Biochemist: The target is a DUF6915 domain-containing protein, with this sequence: MNSWNHAVSAARKWGGEPDHYIAVEEFLDSSKEIFGDVRHRSMYHHTAGVWLCQRIFGRTITVPKINGHGSVDIPVRLIAERHVIEDLGWLPSPADYIAGMPIKPWMSGSQRKELPLSHLLQGEPA

The starting minibinder is: SSPFDDYLVQFIKYLHDVFKVLRVRRKELGLRPEELSRDIIRDAMEEVAPKFGNQFSVEESTNFIVGLRDGFQ

Structure prediction before any mutation:
Amino acid sequence: MNSWNHAVSAARKWGGEPDHYIAVEEFLDSSKEIFGDVRHRSMYHHTAGVWLCQRIFGRTITVPKINGHGSVDIPVRLIAERHVIEDLGWLPSPADYIAGMPIKPWMSGSQRKELPLSHLLQGEPA
Amino acid sequence: SSPFDDYLVQFIKYLHDVFKVLRVRRKELGLRPEELSRDIIRDAMEEVAPKFGNQFSVEESTNFIVGLRDGFQ
């Protein structure tokens, strides 16, 4: 789902217009500019990315009420969590991404195996 | 919030603005994200740096992003 579609979804859920949400949605997807596949989501699509959104955009986004009178404050946490859940089907932590990483001998100095230098220069697993 | 937290948040804002510049330049050059040269990334870092009072080293920030991208094996 692209950032605009997330913003449309948020506006349907909580009111206002997609433009009220798009800054949060685009931030979460901004790592696409550096990474060429879905692994770009490892940068912000987790609980730490949700925390960053709250630090960057504040605790709430104010949108007009649907009836046109007054406003309502929408928690940025909910906006960011919904984006991640719409993309992944759940809300991982950074630890959930780490748990999927292969354990390499070099991560533990006491269990390092001898490696050819060419493997280290090429980033090949041991 | 702590001074470290504020510094981190400002750095992430810096990177976000750099990514916006890179989107424009990548589209102009017809490049995929993995094809962005170090020089293109560095130029975007330099363009944005004054907005943040030059508090973030362009060289170190470029090395960080290029290293992070290249580490995606």

Where do they meet?

Structural biologist: Everything I say about structures and binding comes from computation, not measurement. The site is mostly helical. The binder's first helix runs from target Arg55 and Ile56, across Phe27, to Glu33. A binder loop and the third helix gather around target Ile34 and Phe35. Each variant is compared with the template, the best design so far.

Biochemist: Binder Ile12 rests on target Phe27, and binder Glu34, in the loop, grazes target Gly36. What happens to binding with p.Ile12Leu/p.Glu34Gln?

Structural biologist: Predicted binding decreases. The variant cannot be placed reliably on the target, and I can't separate the effects of the two edits.

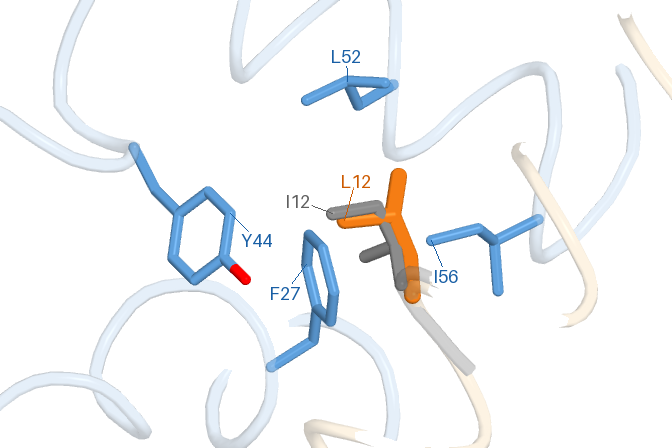
The p.Ile12Leu edit, with the old side chain in gray, the new in orange, and target Phe27, Tyr44, Leu52 and Ile56 in blue. Each close-up shows one of several predicted models, with close polar atoms joined by dashes; the text counts only contacts that most of the models share.

Biochemist: Is p.Glu34Arg alone, at that spot beside target Gly36, a poorer binder than the template?

Structural biologist: Yes, it is predicted to be poorer. Again the pose is uncertain, so contacts can't explain the cost of reversing this charge.

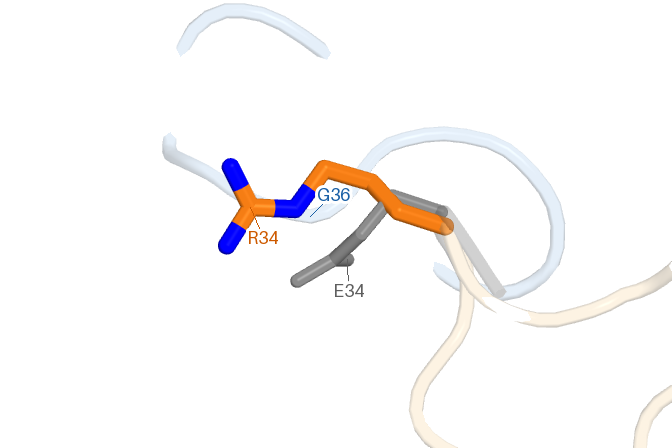
The p.Glu34Arg variant laid onto the earlier pose, with target Gly36.

Biochemist: In the binder's first helix, Asp5 brushes target Trp51 and Arg55, while His16 lies against target Phe27. Is the effect of p.Asp5Glu/p.His16Phe on affinity positive, negative or null?

Structural biologist: Positive in the predictions, and this becomes the template. Glu5 lies against target Trp51 and forms a salt bridge with Arg55, while Phe16 covers target Glu26, Phe27 and Ser30. The longer acid and the less polar ring could both contribute.

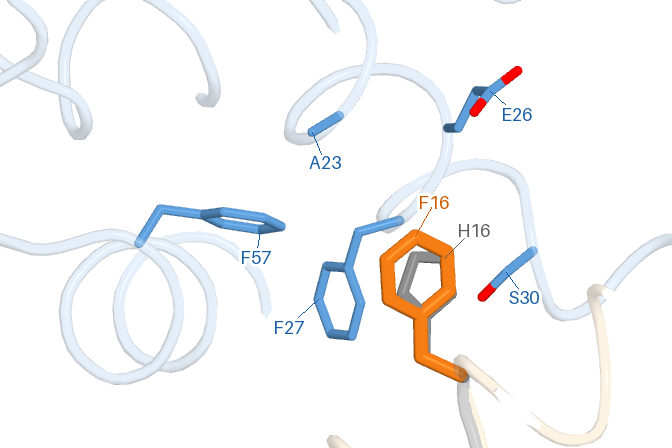
The p.His16Phe edit, with the old binder laid onto the new pose by target Glu26, Phe27 and Ser30.

Biochemist: Binder Ser61, in the third helix, has no lasting target contact. What does p.Ser61Thr do to binding?

Structural biologist: Computed binding stays put, and so does the template. Threonine doesn't engage the target either, which probably makes its extra methyl group unimportant.

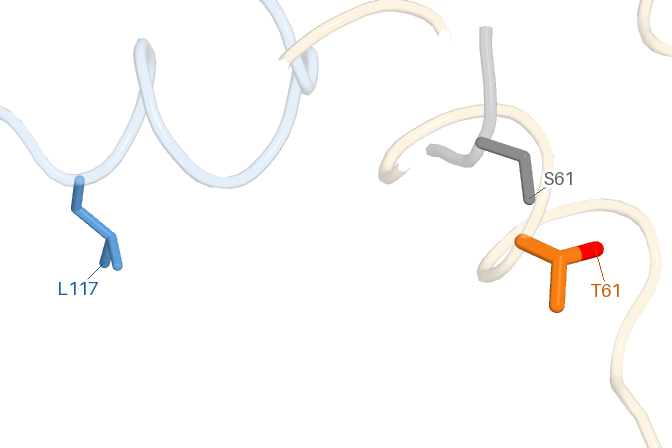
The p.Ser61Thr edit, with target Leu117.

Biochemist: Binder Arg23 forms a salt bridge with target Glu26 and leans on Glu33. Does p.Arg23Lys make a poorer binder?

Structural biologist: No, an equivalent one by prediction, so arginine stays. Lysine keeps the contact with target Glu33 but not the bridge, suggesting that the bridge is dispensable.

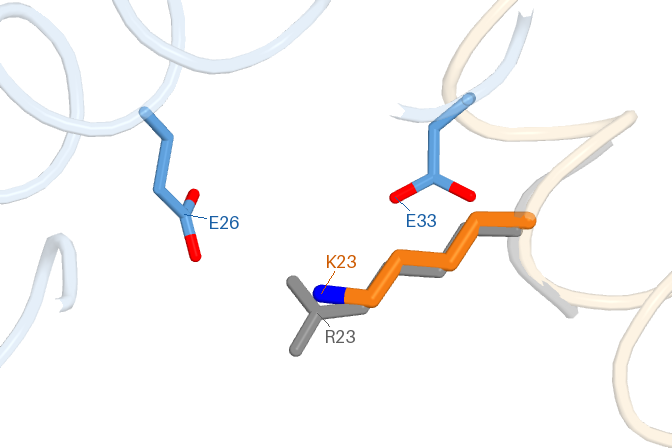
The p.Arg23Lys edit, with target Glu26 and Glu33.

Biochemist: Binder Pro3 and Phe4 make no consistent target contact. Is p.Pro3His/p.Phe4Thr positive, negative or null?

Structural biologist: Negative for modelled affinity. Neither replacement settles against the target, so contacts don't account for it. The start of the binder's first helix may be disturbed.

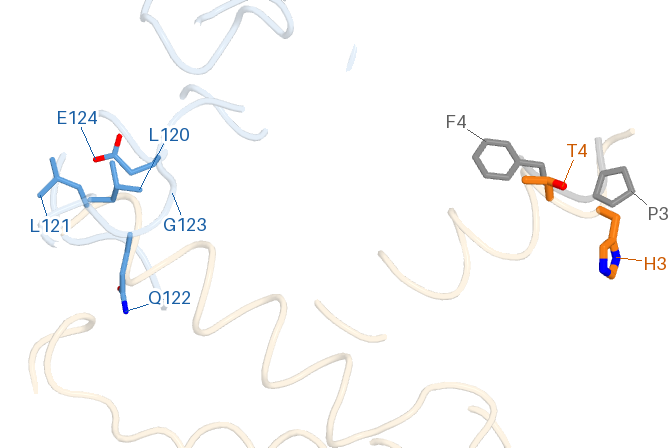
The p.Pro3His/p.Phe4Thr edits, with target Leu120 through Glu124.

Biochemist: Binder Phe16 covers target Glu26, Phe27 and Ser30. What happens with p.Phe16Glu?

Structural biologist: Predicted binding falls sharply. Glutamate still touches target Phe27 and hydrogen-bonds to Ser30 and Tyr44, but binder Ile12 loses its contact with that tyrosine. The hydrogen bonds probably cannot repay the cost of pulling a charge out of water, especially near the target's acidic Glu26.

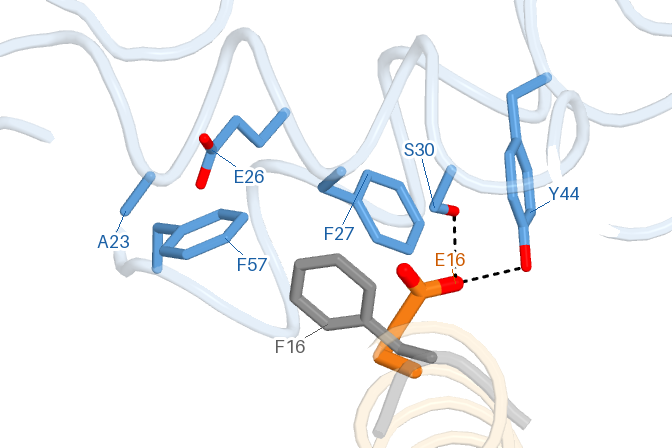
The p.Phe16Glu edit, with target Glu26, Phe27, Ser30 and Tyr44.

Biochemist: Binder Lys13 rests on target Ile56, a helical turn from Phe16 on its patch. Is p.Lys13Leu/p.Phe16His a poorer binder?

Structural biologist: Yes, far poorer in the predictions. Leu13 still meets target Ile56, but His16 touches only target Phe27, and binder Arg23 loses its bridge to target Glu26. I suspect the smaller, more polar ring, though neither edit is isolated.

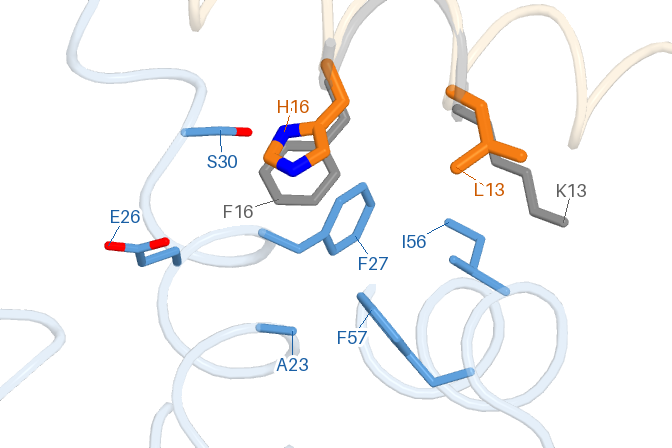
The p.Lys13Leu/p.Phe16His edits, with target Glu26, Phe27, Ser30 and Ile56.

Biochemist: Binder Phe19 sits against target Ser30, Ser31, Glu33 and Ile34. Which way, if any, does p.Phe19Leu move affinity?

Structural biologist: Computed affinity goes down. Leucine misses target Ser31, binder Pro33 leaves target Ile34 and Phe35, and binder Ile12 leaves target Tyr44. Binder Leu68 does pick up target Ile34, so the whole interface may shift.

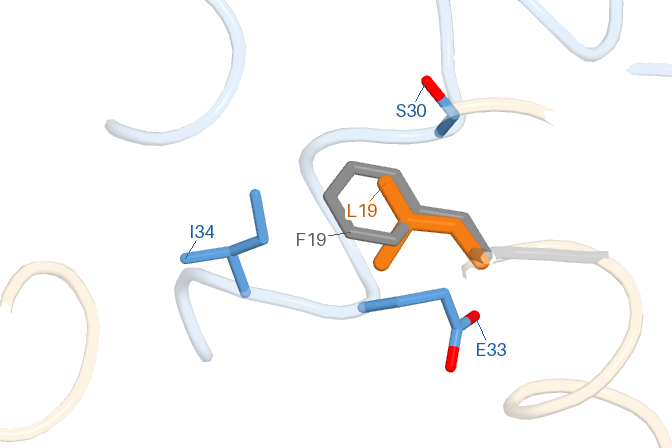
The p.Phe19Leu edit, with the old binder laid onto the new pose by target Ser30, Glu33 and Ile34.

Biochemist: Binder Arg23 reaches both target Glu26 and Glu33. What happens with p.Arg23Asn?

Structural biologist: Binding is expected to decrease. Asparagine touches and hydrogen-bonds to target Glu33, with no bridge to Glu26. A short, neutral side chain probably suits this acidic surface less than a long, positive one.

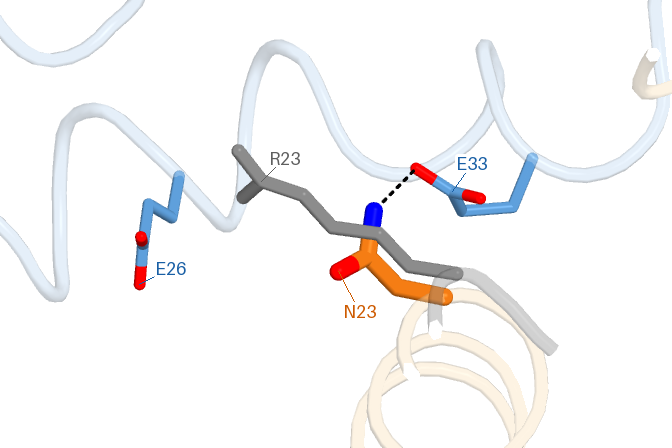
The p.Arg23Asn edit, with target Glu26 and Glu33.

Biochemist: Back to binder Phe16, on target Glu26, Phe27 and Ser30. Is p.Phe16Trp a poorer binder?

Structural biologist: No, it is predicted to be better, and it becomes the template. Tryptophan keeps target Phe27 and trades Glu26 and Ser30 for Ala23 and Phe57. The larger ring seems to reach a more hydrophobic patch, which also fits the poorer showing of histidine and glutamate.

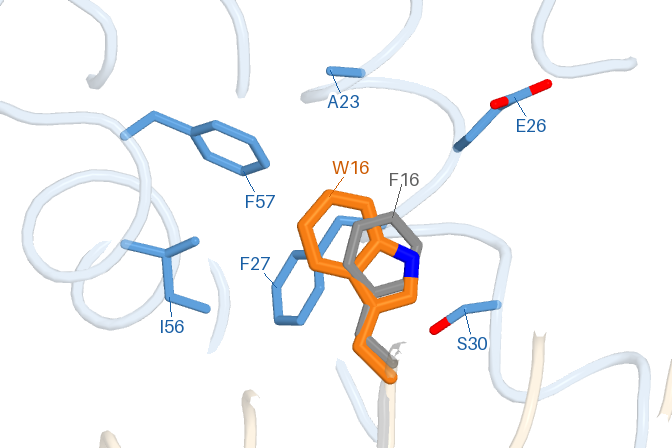
The p.Phe16Trp edit, with target Ala23, Phe27 and Phe57.

Biochemist: In this template, binder Arg23 touches only target Glu33. Is p.Arg23Leu positive, negative or null?

Structural biologist: Negative for predicted affinity. Leucine touches the same glutamate, so the missing positive charge is a likelier cause than lost contact.

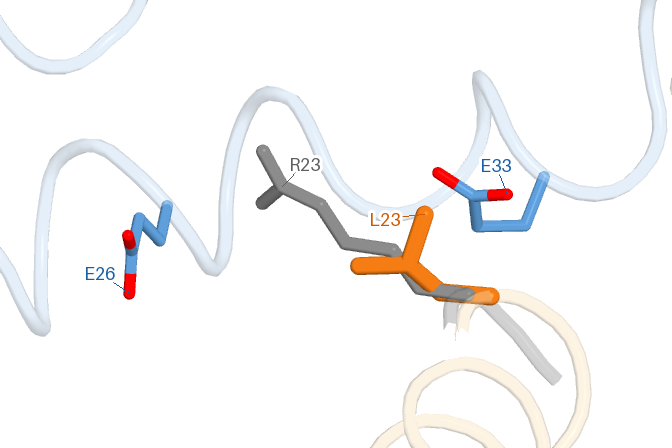
The p.Arg23Leu edit, with target Glu26 and Glu33.

Biochemist: Binder Phe19 now meets target Met43 as well as Ser30, Ser31, Glu33 and Ile34. What does p.Phe19His do?

Structural biologist: Modelled binding drops steeply. Histidine hydrogen-bonds to the backbone of target Ser30 and keeps Glu33, but gives up Ser31, Ile34 and Met43. Binder Ser1, Arg23 and Pro33 also lose contacts, although Trp16 gains target Glu26 and Ser30. A polar ring may be ill suited to this partly hydrophobic spot.

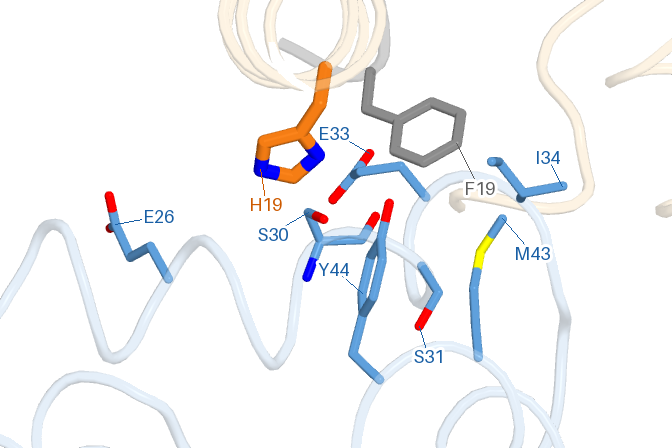
The p.Phe19His edit, with target Ser30, Ser31, Glu33, Ile34 and Met43.

Biochemist: Starting from those same phenylalanine contacts, is p.Phe19Thr a poorer binder?

Structural biologist: No, it is computed to be about equivalent, and the template keeps phenylalanine. Threonine touches target Ser30, Glu33 and Ile34, while binder Pro33 slips off target Ile34, Phe35 and Gly36. Leucine touches the same residues as threonine yet fares worse in the earlier template, so neither size nor contacts explain this tolerance.

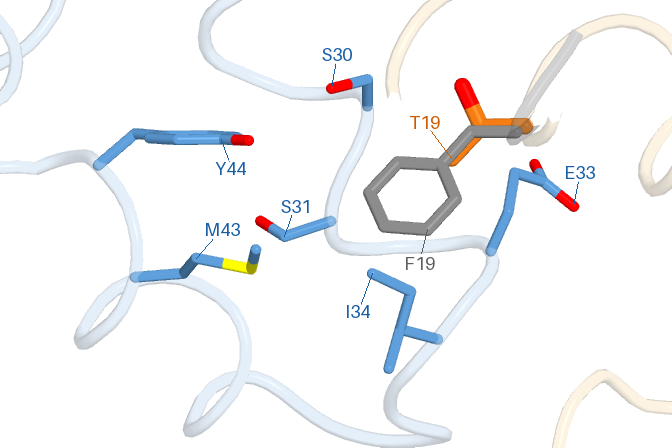
The p.Phe19Thr edit, with target Ser30, Glu33 and Ile34.

Biochemist: With binder Trp16 in place and Arg23 against target Glu33, is p.Arg23Lys positive, negative or null?

Structural biologist: Essentially null in the predictions, so arginine remains. Lysine preserves the contact and, unlike asparagine or leucine, the positive charge, which seems to be what matters.

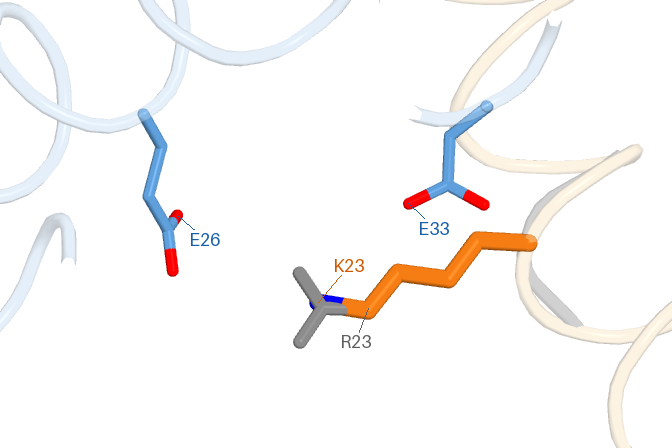
The p.Arg23Lys edit, with target Glu26 and Glu33.

Biochemist: Binder Arg26, farther along the first helix, forms a salt bridge with target Glu33. What happens with p.Arg26Lys?

Structural biologist: Predicted binding increases, and the edit joins the template. Lysine keeps the salt bridge and adds a hydrogen bond to that glutamate's backbone. Its compact charged tip may fit there more easily than arginine's broad guanidinium group.

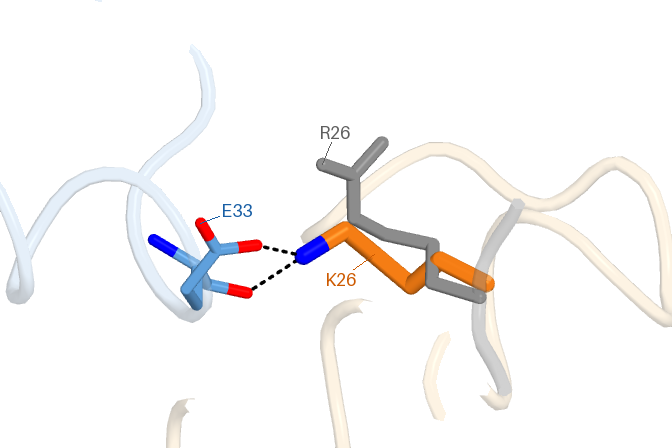
The p.Arg26Lys edit, with target Glu33.

Biochemist: Which design is best overall?

Structural biologist: The one carrying p.Asp5Glu/p.His16Trp/p.Arg26Lys: SSPFEDYLVQFIKYLWDVFKVLRVRKKELGLRPEELSRDIIRDAMEEVAPKFGNQFSVEESTNFIVGLRDGFQ

It is predicted to bind far better than the start, with a confidently modelled interface.

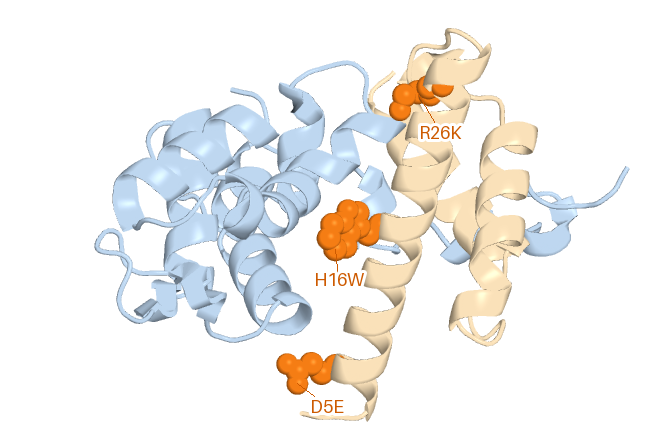
The final complex, with the target in pale blue, the binder in pale orange, and side chains that differ from the start as orange spheres.

Biochemist: So what does this target want from a binder?

Structural biologist: The predictions favor a helix with an acidic start, an aromatic middle and a basic end. Binder Glu5 and Asp6 pair with target Arg55, though the benefit of Glu5 is never isolated. Binder position 16 does best with tryptophan, against target Ala23, Phe27 and Phe57, with binder Ile12 alongside. Phenylalanine suits position 19, and threonine is tolerated. Facing target Glu33, position 23 takes arginine or lysine, and position 26 prefers lysine. Binder Pro33, Ile65, Leu68, Arg69 and Phe72 cover the region around target Ile34 and Phe35, but their preferences are untested.

The predictions argue against glutamate and probably histidine at binder position 16, histidine or leucine at 19, uncharged replacements at 23, and arginine at 34. They also suggest caution with the Pro3 and Phe4 pair, and with any new hydrogen bond that comes at the expense of hydrophobic packing or a complementary charge.